Designing a minibinder for a NYN domain-containing protein

The target, from a Candidatus Nealsonbacteria bacterium: MPSPEDLSFLAGFDRIVKEIAREIGEIVDVFIFLPPHLASIYGEDLYRAGFFIIVCPKVRDKAGEQIDTTDETLIRFGQRAIDELNITHLCLGSGDKDFGPLVRRATRKGLKIIIATASQQSLATELITLADRIFFYSPTE

The starting binder, 66 residues long: MLLLLFSDPPNSVEAIERLARELVDDWAERLAELDVDDDDRPLVIVANVRDPDGGWRRLEFSYRRN

In silico complex, binder last:
């Protein structure tokens, strides 16, 4: 049974996606990259909402440390999408500096960049510079 | 984590399927480079694709390492 925090997280996702789609247009493909345990909790609800769900495995490196592949999978998929699809805007649900190369690739292709993140403090300076639009969201609002 | 792609007109089902297969193929090569202790954790892509009629179709792609 999902916790109150889990339900708030799901509601926040739906709200921000609808807000962004309303501003840009309704022709949008939404991709959600999740580790297996979150996919088991949220998967059905996200699937029914019409989202593409990419369940990203956890693997171990040579030292035996568990590695979450969510960020890398998003980057790999995003790079191919930028190169191969006919898209106008790319929205990234993270302000993490590690996504700088992906966003730069999108900018070089002429895409408009949208960033959705929780706060200004979680938003890397490079992404602020590259973004055409920034959305902030809070699950508690 | 969210990634939204805006297009006009919408991307075709075939284009999305191709990207999904390419992602699965990439991971086959990546997993071969890692010391993976648990073969029960394949890359799985579950996609809802909008029909021209306005309905939704479920597509599922998975990779399992033998």
């Amino acid at each position: 049974m999902p916790s109150p925090e889990d339900l708030s997280f799901l509601a926040g996702f739906d709200r921000i996606v609808k807000e962004i789609a309303r501003e840009i247009g309704e022709i949008v493909d939404v991709f959600i990259f999740l580790p297996p345990h979150l996919a088991s909790i949220y998967g059905e609800d996200l699937y029914r909402a019409g989202f593409f769900i990419i369940v990203c495995p956890k693997v171990r490196d040579k030292a035996g440390e568990q590695i979450d592949t969510t960020d890398e999978t998003l980057i790999r998929f995003g790079q191919r999408a930028i190169d191969e699809l006919n898209i106008t805007h790319l929205c990234l649900g993270s302000g993490d500096k590690d996504f700088g190369p992906l966003v730069r690739r999108a900018t070089r292709k002429g895409l408009k960049i949208i960033i959705a993140t929780a706060s200004q403090q979680s938003l890397a300076t490079e992404l602020i510079t590259l973004a055409d639009r920034i959305f902030f969201y809070s699950p508690t609002e | 984590m969210l990634l939204l792609l805006f297009s006009d007109p919408p991307n075709s089902v075939e284009a999305i399927e191709r990207l999904a297969r390419e992602l699965v193929d990439d991971w086959a090569e990546r997993l071969a480079e890692l010391d993976v202790d648990d073969d029960d954790r394949p890359l799985v892509i579950v996609a809802n694709v909008r029909d021209p009629d306005g309905g939704w179709r479920r597509l599922e792609f998975s990779y399992r390492r033998n």

The binder's first strand pairs between two target strands, around Phe31 and Cys91. Its helix lies against the target helix bearing Phe77 and Arg80, and its second strand pairs with target Ile53 and Val55. All structures and binding outcomes here are computed rather than measured. Each design is made from the best so far, called the parent, and only improvements are carried forward.

Is a design with Leu2 to Gln, Leu5 to Gln and Pro42 to Ala predicted to bind better, worse or the same? Worse. Binder Leu2 lies against target Phe13, Val17 and Ile32, and Leu5 against target Phe31, Ile87 and Leu90. The glutamines lose that packing and the backbone hydrogen bonds, probably because polar amides suit these oily surroundings poorly.

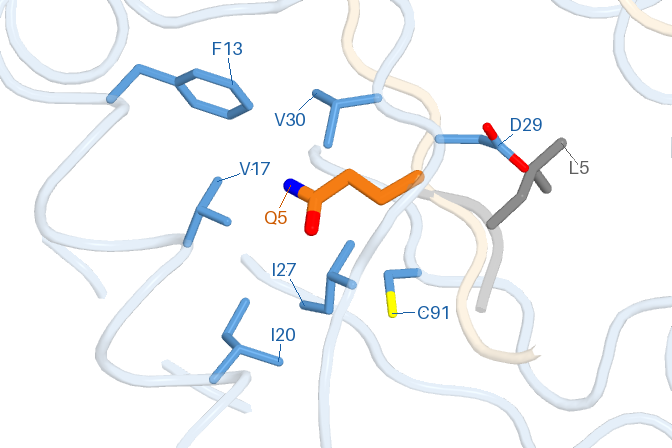
Leu5 to Gln, with the old side chain gray, the new one orange and target residues, including Asp29, Val30 and Cys91, blue. These views use one predicted model apiece and draw its polar contacts as dashes; some don't hold up in repeat predictions, and the text doesn't count them.

Would ordering Asp8 to Gln, Arg41 to Lys and Ala47 to Gly give me a better binder? No, the prediction is about equivalent. Binder Gly47 gives up alanine's contact with target Phe52, but binder Leu59 picks up that ring and Lys41 settles against target Pro57, which may compensate.

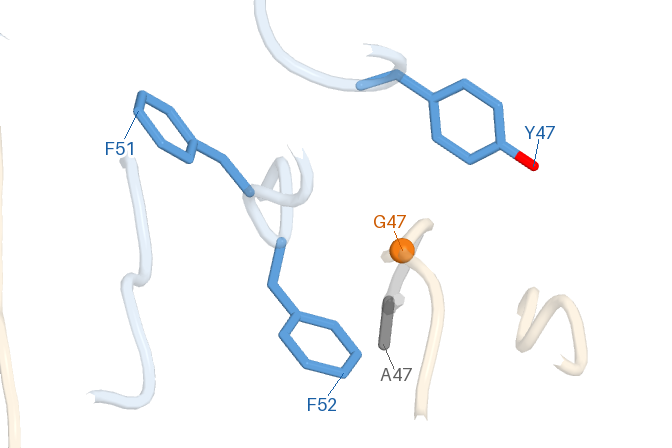
Ala47 to Gly, beside target Tyr47, Phe51 and Phe52.

How do Asp8 to Pro, Arg30 to Phe, Ala47 to Gly and Asn48 to Pro affect the predicted favourability of binding? It goes up, and this design becomes the parent. Binder Phe30 lies against target Thr69, Glu72 and Arg76, sacrificing a salt bridge to Glu72 but removing a positive charge beside Arg76. Binder Pro8 reaches target Thr88, while Pro48 trades a hydrogen bond to target Tyr47 for contact with Gly50. Less repulsion and a stiffer backbone may both help, though no change is isolated.

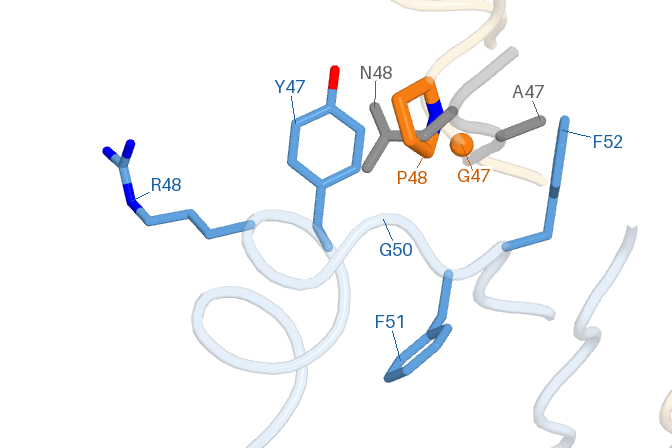
Asn48 to Pro and Ala47 to Gly, near target Tyr47, Gly50 and Phe52.

Say we engineer in Arg18 to Phe, Leu34 to Tyr, Val44 to Leu and Arg57 to Lys: gain, loss or no real change? A predicted loss. Binder Tyr34 adds packing around target Val59 and Ile67, but Phe18 cannot keep arginine's salt bridge to target Glu84. Binder Glu33 also loses its bridge to target Arg76, and the missing charge pairs may outweigh the new packing.

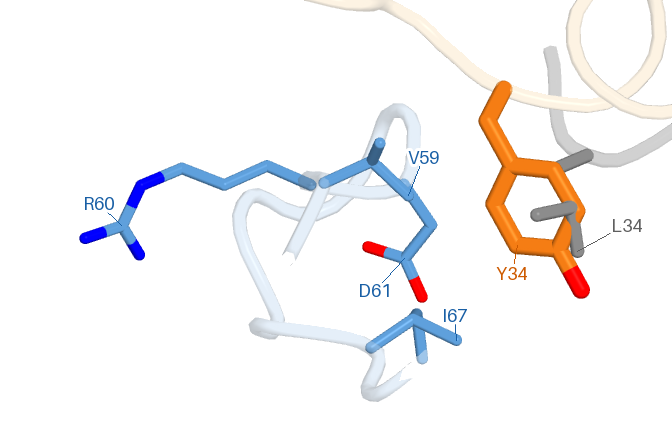
Leu34 to Tyr, with target Val59, Arg60, Asp61 and Ile67.

Can you tell me how a design with Glu22 to Arg and Leu43 to Phe compares with the parent? Its predicted binding is about the same. Binder position 22 switches its salt bridge from target Arg80 to Glu84, with a like charge nearby either way. Binder Phe43 extends to target Ile54, Cys56 and Thr73, perhaps offset by packing lost at binder Met1 and Leu3.

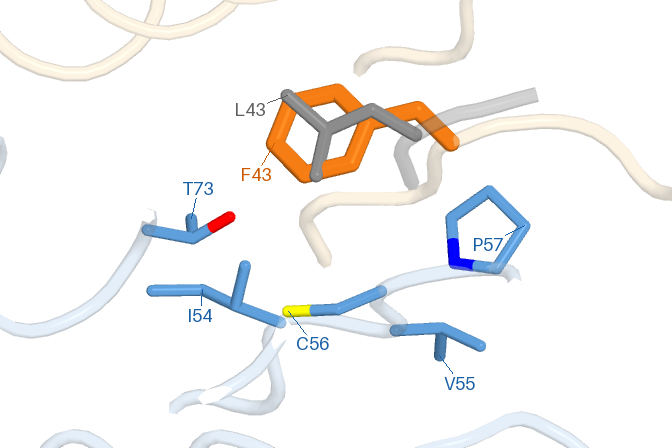
Leu43 to Phe, with target Ile54, Cys56, Pro57 and Thr73.

Would Pro10 to Phe and Asp35 to Tyr give me a better binder than I have now? No, it is predicted to be worse. Binder Tyr35 still touches target Lys62 but lacks the charge for aspartate's salt bridge. Binder position 10 moves from target Val28 to Asn86, whose backbone loses a hydrogen bond from binder Ser7.

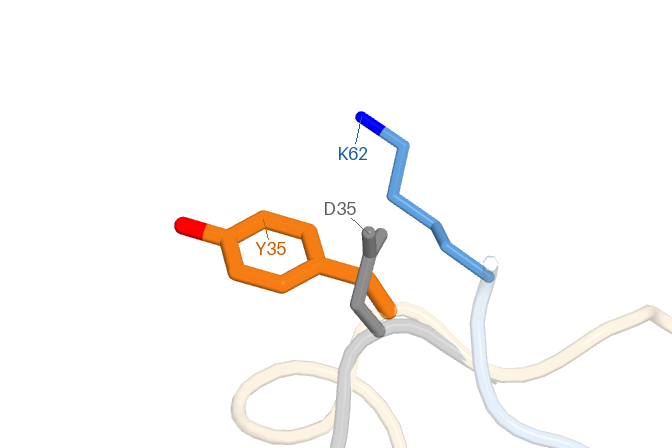
Asp35 to Tyr, beside target Lys62.

What happens to the computed favourability of binding with Leu19 to Tyr, Asp38 to Ala and Gly47 to Arg? It drops sharply, and the binder can no longer be placed reliably. In the parent, Leu19 nestles among target Phe77, Arg80, Ala81, Glu84 and Leu85. Tyrosine may be too bulky there, but without a trustworthy structure that remains a guess.

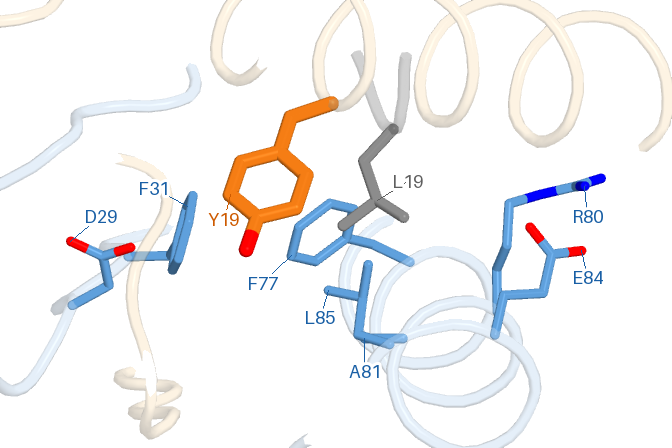
Leu19 to Tyr, with target Phe77, Ala81 and Leu85.

Suppose we introduce Leu4 to Trp and Trp27 to His: gain, loss or neither? No real change in predicted binding. Binder Trp4 loses the backbone hydrogen bond to target Cys91 and finds different neighbours in target Phe31, Gly78, Ala81 and Leu90, which may make up for it. Binder His27 keeps target Pro57 and Thr69 but lets go of Thr73.

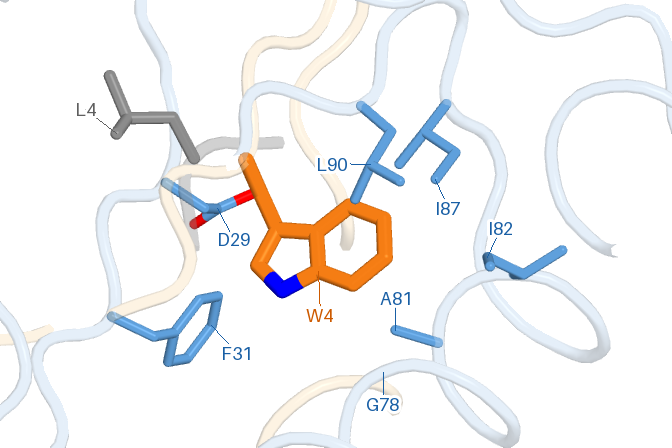
Leu4 to Trp, among target Phe31, Gly78, Ala81 and Leu90.

Is the design with Phe30 to Asn, Asp37 to Lys and Pro48 to Val better than the parent, worse or the same? Far worse, by prediction. Binder Asn30 hydrogen-bonds to target Arg76 but no longer covers Thr69 and Glu72, and binder Val48 loses target Gly50. Binder Met1 also sheds packing. Losing the ring at 30 or the proline at 48 may matter, though Lys37, now against target Arg60 and Lys62, could add repulsion.

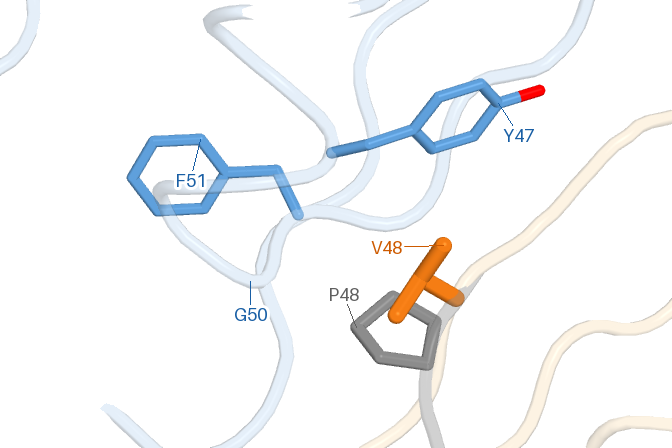
Pro48 to Val, near target Tyr47, Gly50 and Phe51.

Would I get a better binder by ordering Phe6 to Trp, Glu22 to Gln, Val49 to Met and Arg58 to Trp? No, a worse one is predicted. Binder Trp6 loses packing with target Ile20 and backbone bonds to target Thr88 and His89, suggesting that the larger ring unseats the strand. Binder positions 49 and 58 also part from target Phe52 and Tyr47, respectively.

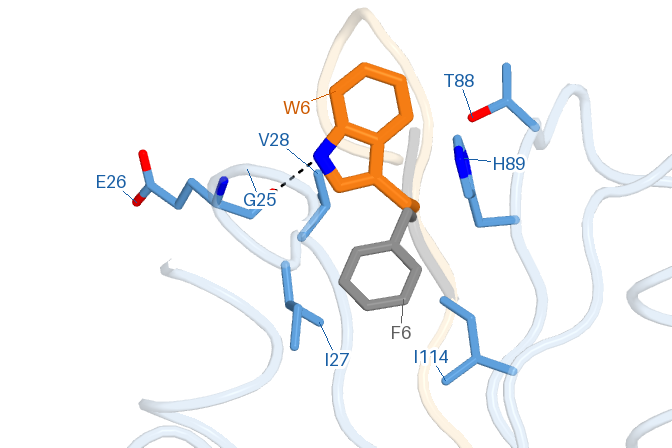
Phe6 to Trp, with target Ile27, Thr88 and His89.

How is the modelled favourability of binding affected by Leu2 to Ala, Leu4 to Tyr and Trp27 to His? It rises, making this the new parent. Binder Ala2 and Tyr4 keep their backbone bonds to target Gly93 and Cys91, and both touch target Phe13. They share a face of the strand, so shrinking one plausibly makes room for the other. Binder His27 also appears in the neutral Trp4 design, which hints that the gain lies with the pair.

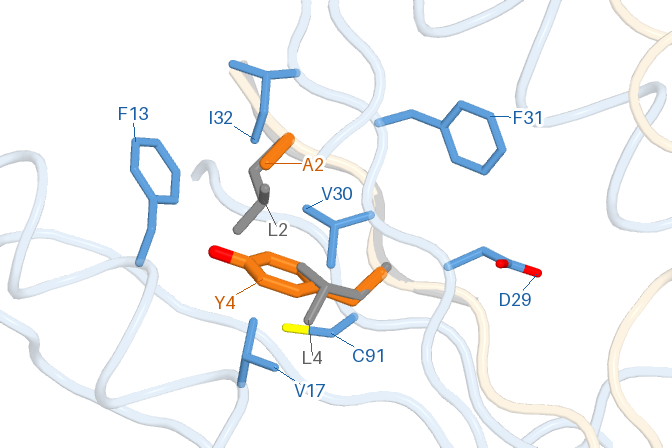
Leu4 to Tyr and Leu2 to Ala, among target Phe13, Val17, Val30 and Cys91.

Say we build in Glu22 to Arg, Leu23 to Ala, Asp35 to Gly and Asp37 to Thr: does binding gain, lose or hold? It is predicted to lose. Binder Ala23 keeps target Phe77 but falls short of Ile54 and Thr73. The binder's loop also gives up its salt bridge to target Lys62 and backbone bond to target Arg60, so either region could be responsible.

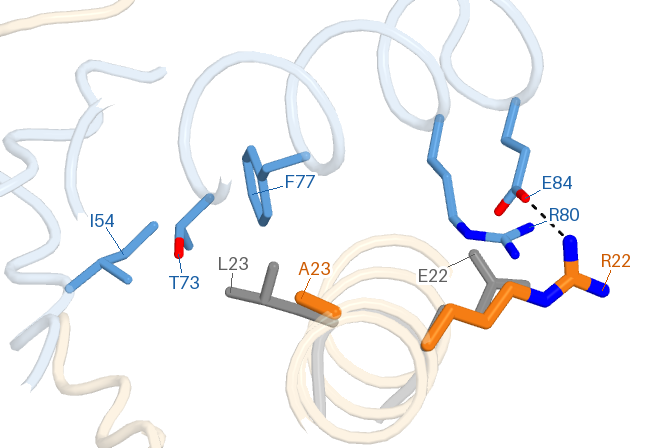
Glu22 to Arg and Leu23 to Ala, with target Ile54, Phe77, Arg80 and Glu84.

Do Glu33 to Gln and Val44 to Thr leave predicted binding better, worse or the same? About the same. Binder Gln33 drops the salt bridge to target Arg76, which seems dispensable here. Binder Thr44 packs less against target Val55 but keeps the backbone hydrogen bond to it.

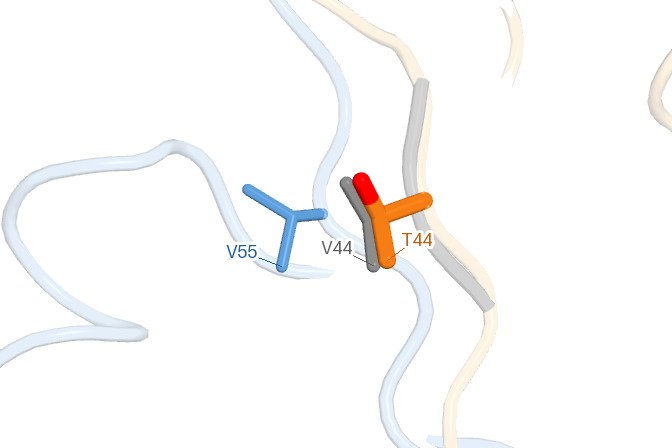
Val44 to Thr, beside target Val55.

Would ordering Pro9 to Asn, Asp26 to Gln, Glu33 to Tyr and Pro42 to Trp improve on the parent? No, predicted binding is far worse. Binder positions 26 and 33 lose their salt bridges to target Arg80 and Arg76. Since the previous design tolerates losing the latter, suspicion falls on binder Asp26, although the other changes cannot be cleared.

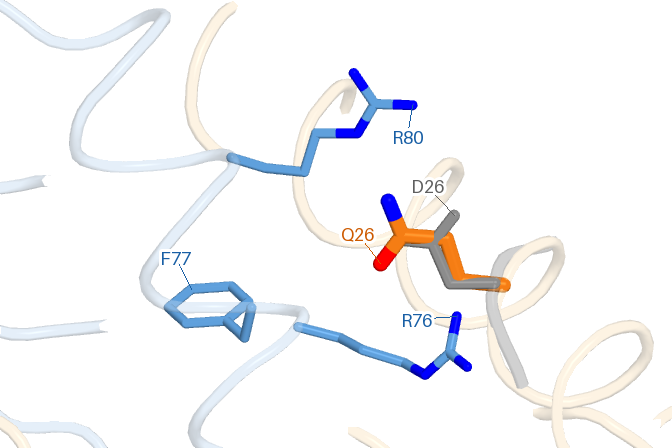
Asp26 to Gln, near target Arg76, Phe77 and Arg80.

How does the computed favourability of binding respond to Tyr4 to Phe, Phe6 to Tyr and Leu23 to Arg? It falls steeply. Binder positions 4 and 6 lose their backbone bonds and only graze the target. Binder Arg23 hydrogen-bonds to target Thr73 but brings a charge beside target Phe77 and Arg76. Burying that charge, or the new hydroxyl at 6, could be costly, as could removing the hydroxyl at 4.

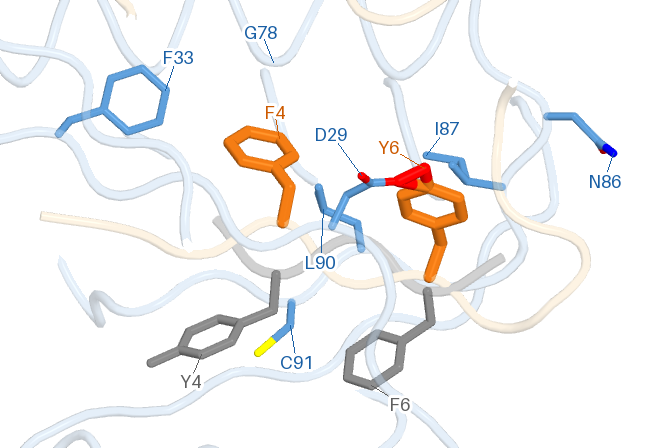
Phe6 to Tyr and Tyr4 to Phe, with target Asp29, Ile87, Leu90 and Cys91.

Say we engineer in Pro9 to Glu and Phe61 to Leu: gain, loss or no real change? A predicted gain, and both changes are kept. Binder Glu9 only brushes target Ile27, and position 61 has no lasting target contact before or after. The contacts do not explain this result.

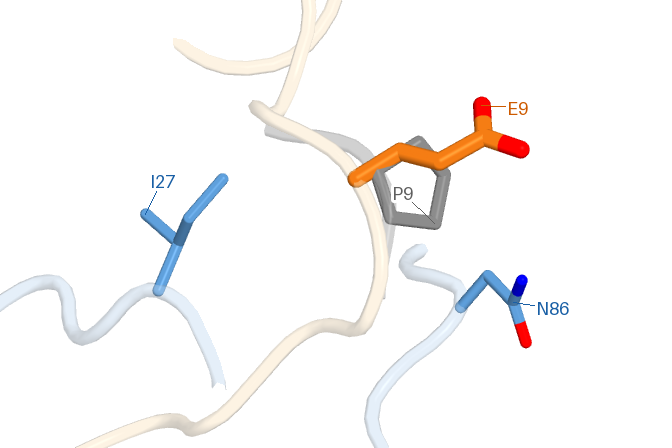
Pro9 to Glu, near target Ile27 and Asn86.

That design is the best overall, predicted to bind far better than the start. It carries Leu2 to Ala, Leu4 to Tyr, Asp8 to Pro, Pro9 to Glu, Trp27 to His, Arg30 to Phe, Ala47 to Gly, Asn48 to Pro and Phe61 to Leu.

Its sequence: MALYLFSPEPNSVEAIERLARELVDDHAEFLAELDVDDDDRPLVIVGPVRDPDGGWRRLELSYRRN

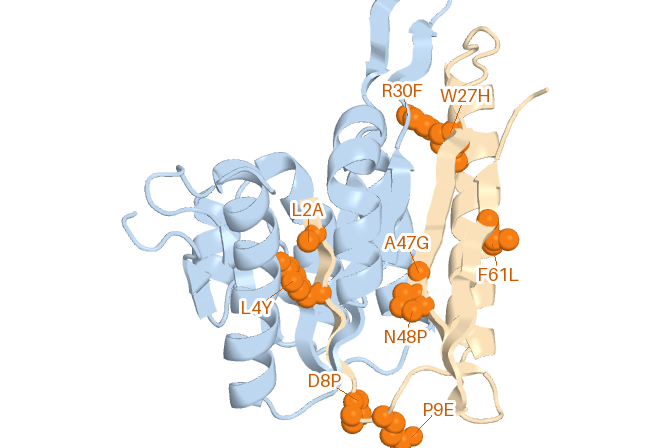
The final complex, with the target pale blue, the binder pale orange and side chains that differ from the start as orange spheres.

What does this target want from a binder? The predictions favor a largely hydrophobic first strand with backbone pairing along both edges. Binder Met1, Leu3 and Leu5 fill one face, while a small Ala2 beside aromatic Tyr4, followed by Phe6, fills the other. On the binder's helix, they favor leucines at 19 and 23 around target Phe77, an acid at 26 for target Arg80, and phenylalanine at 30 beside target Arg76. Further along, they favor binder Asp35 near target Lys62 and a second strand paired through positions 44 and 46, with Pro48 against target Tyr47 and Gly50.

The predictions disfavor binders with glutamines at 2 and 5, larger rings at 6, tyrosine at 19, alanine or arginine at 23, or no charge at 18, 26 or 35. Because every design combines changes, each of these preferences is an inference.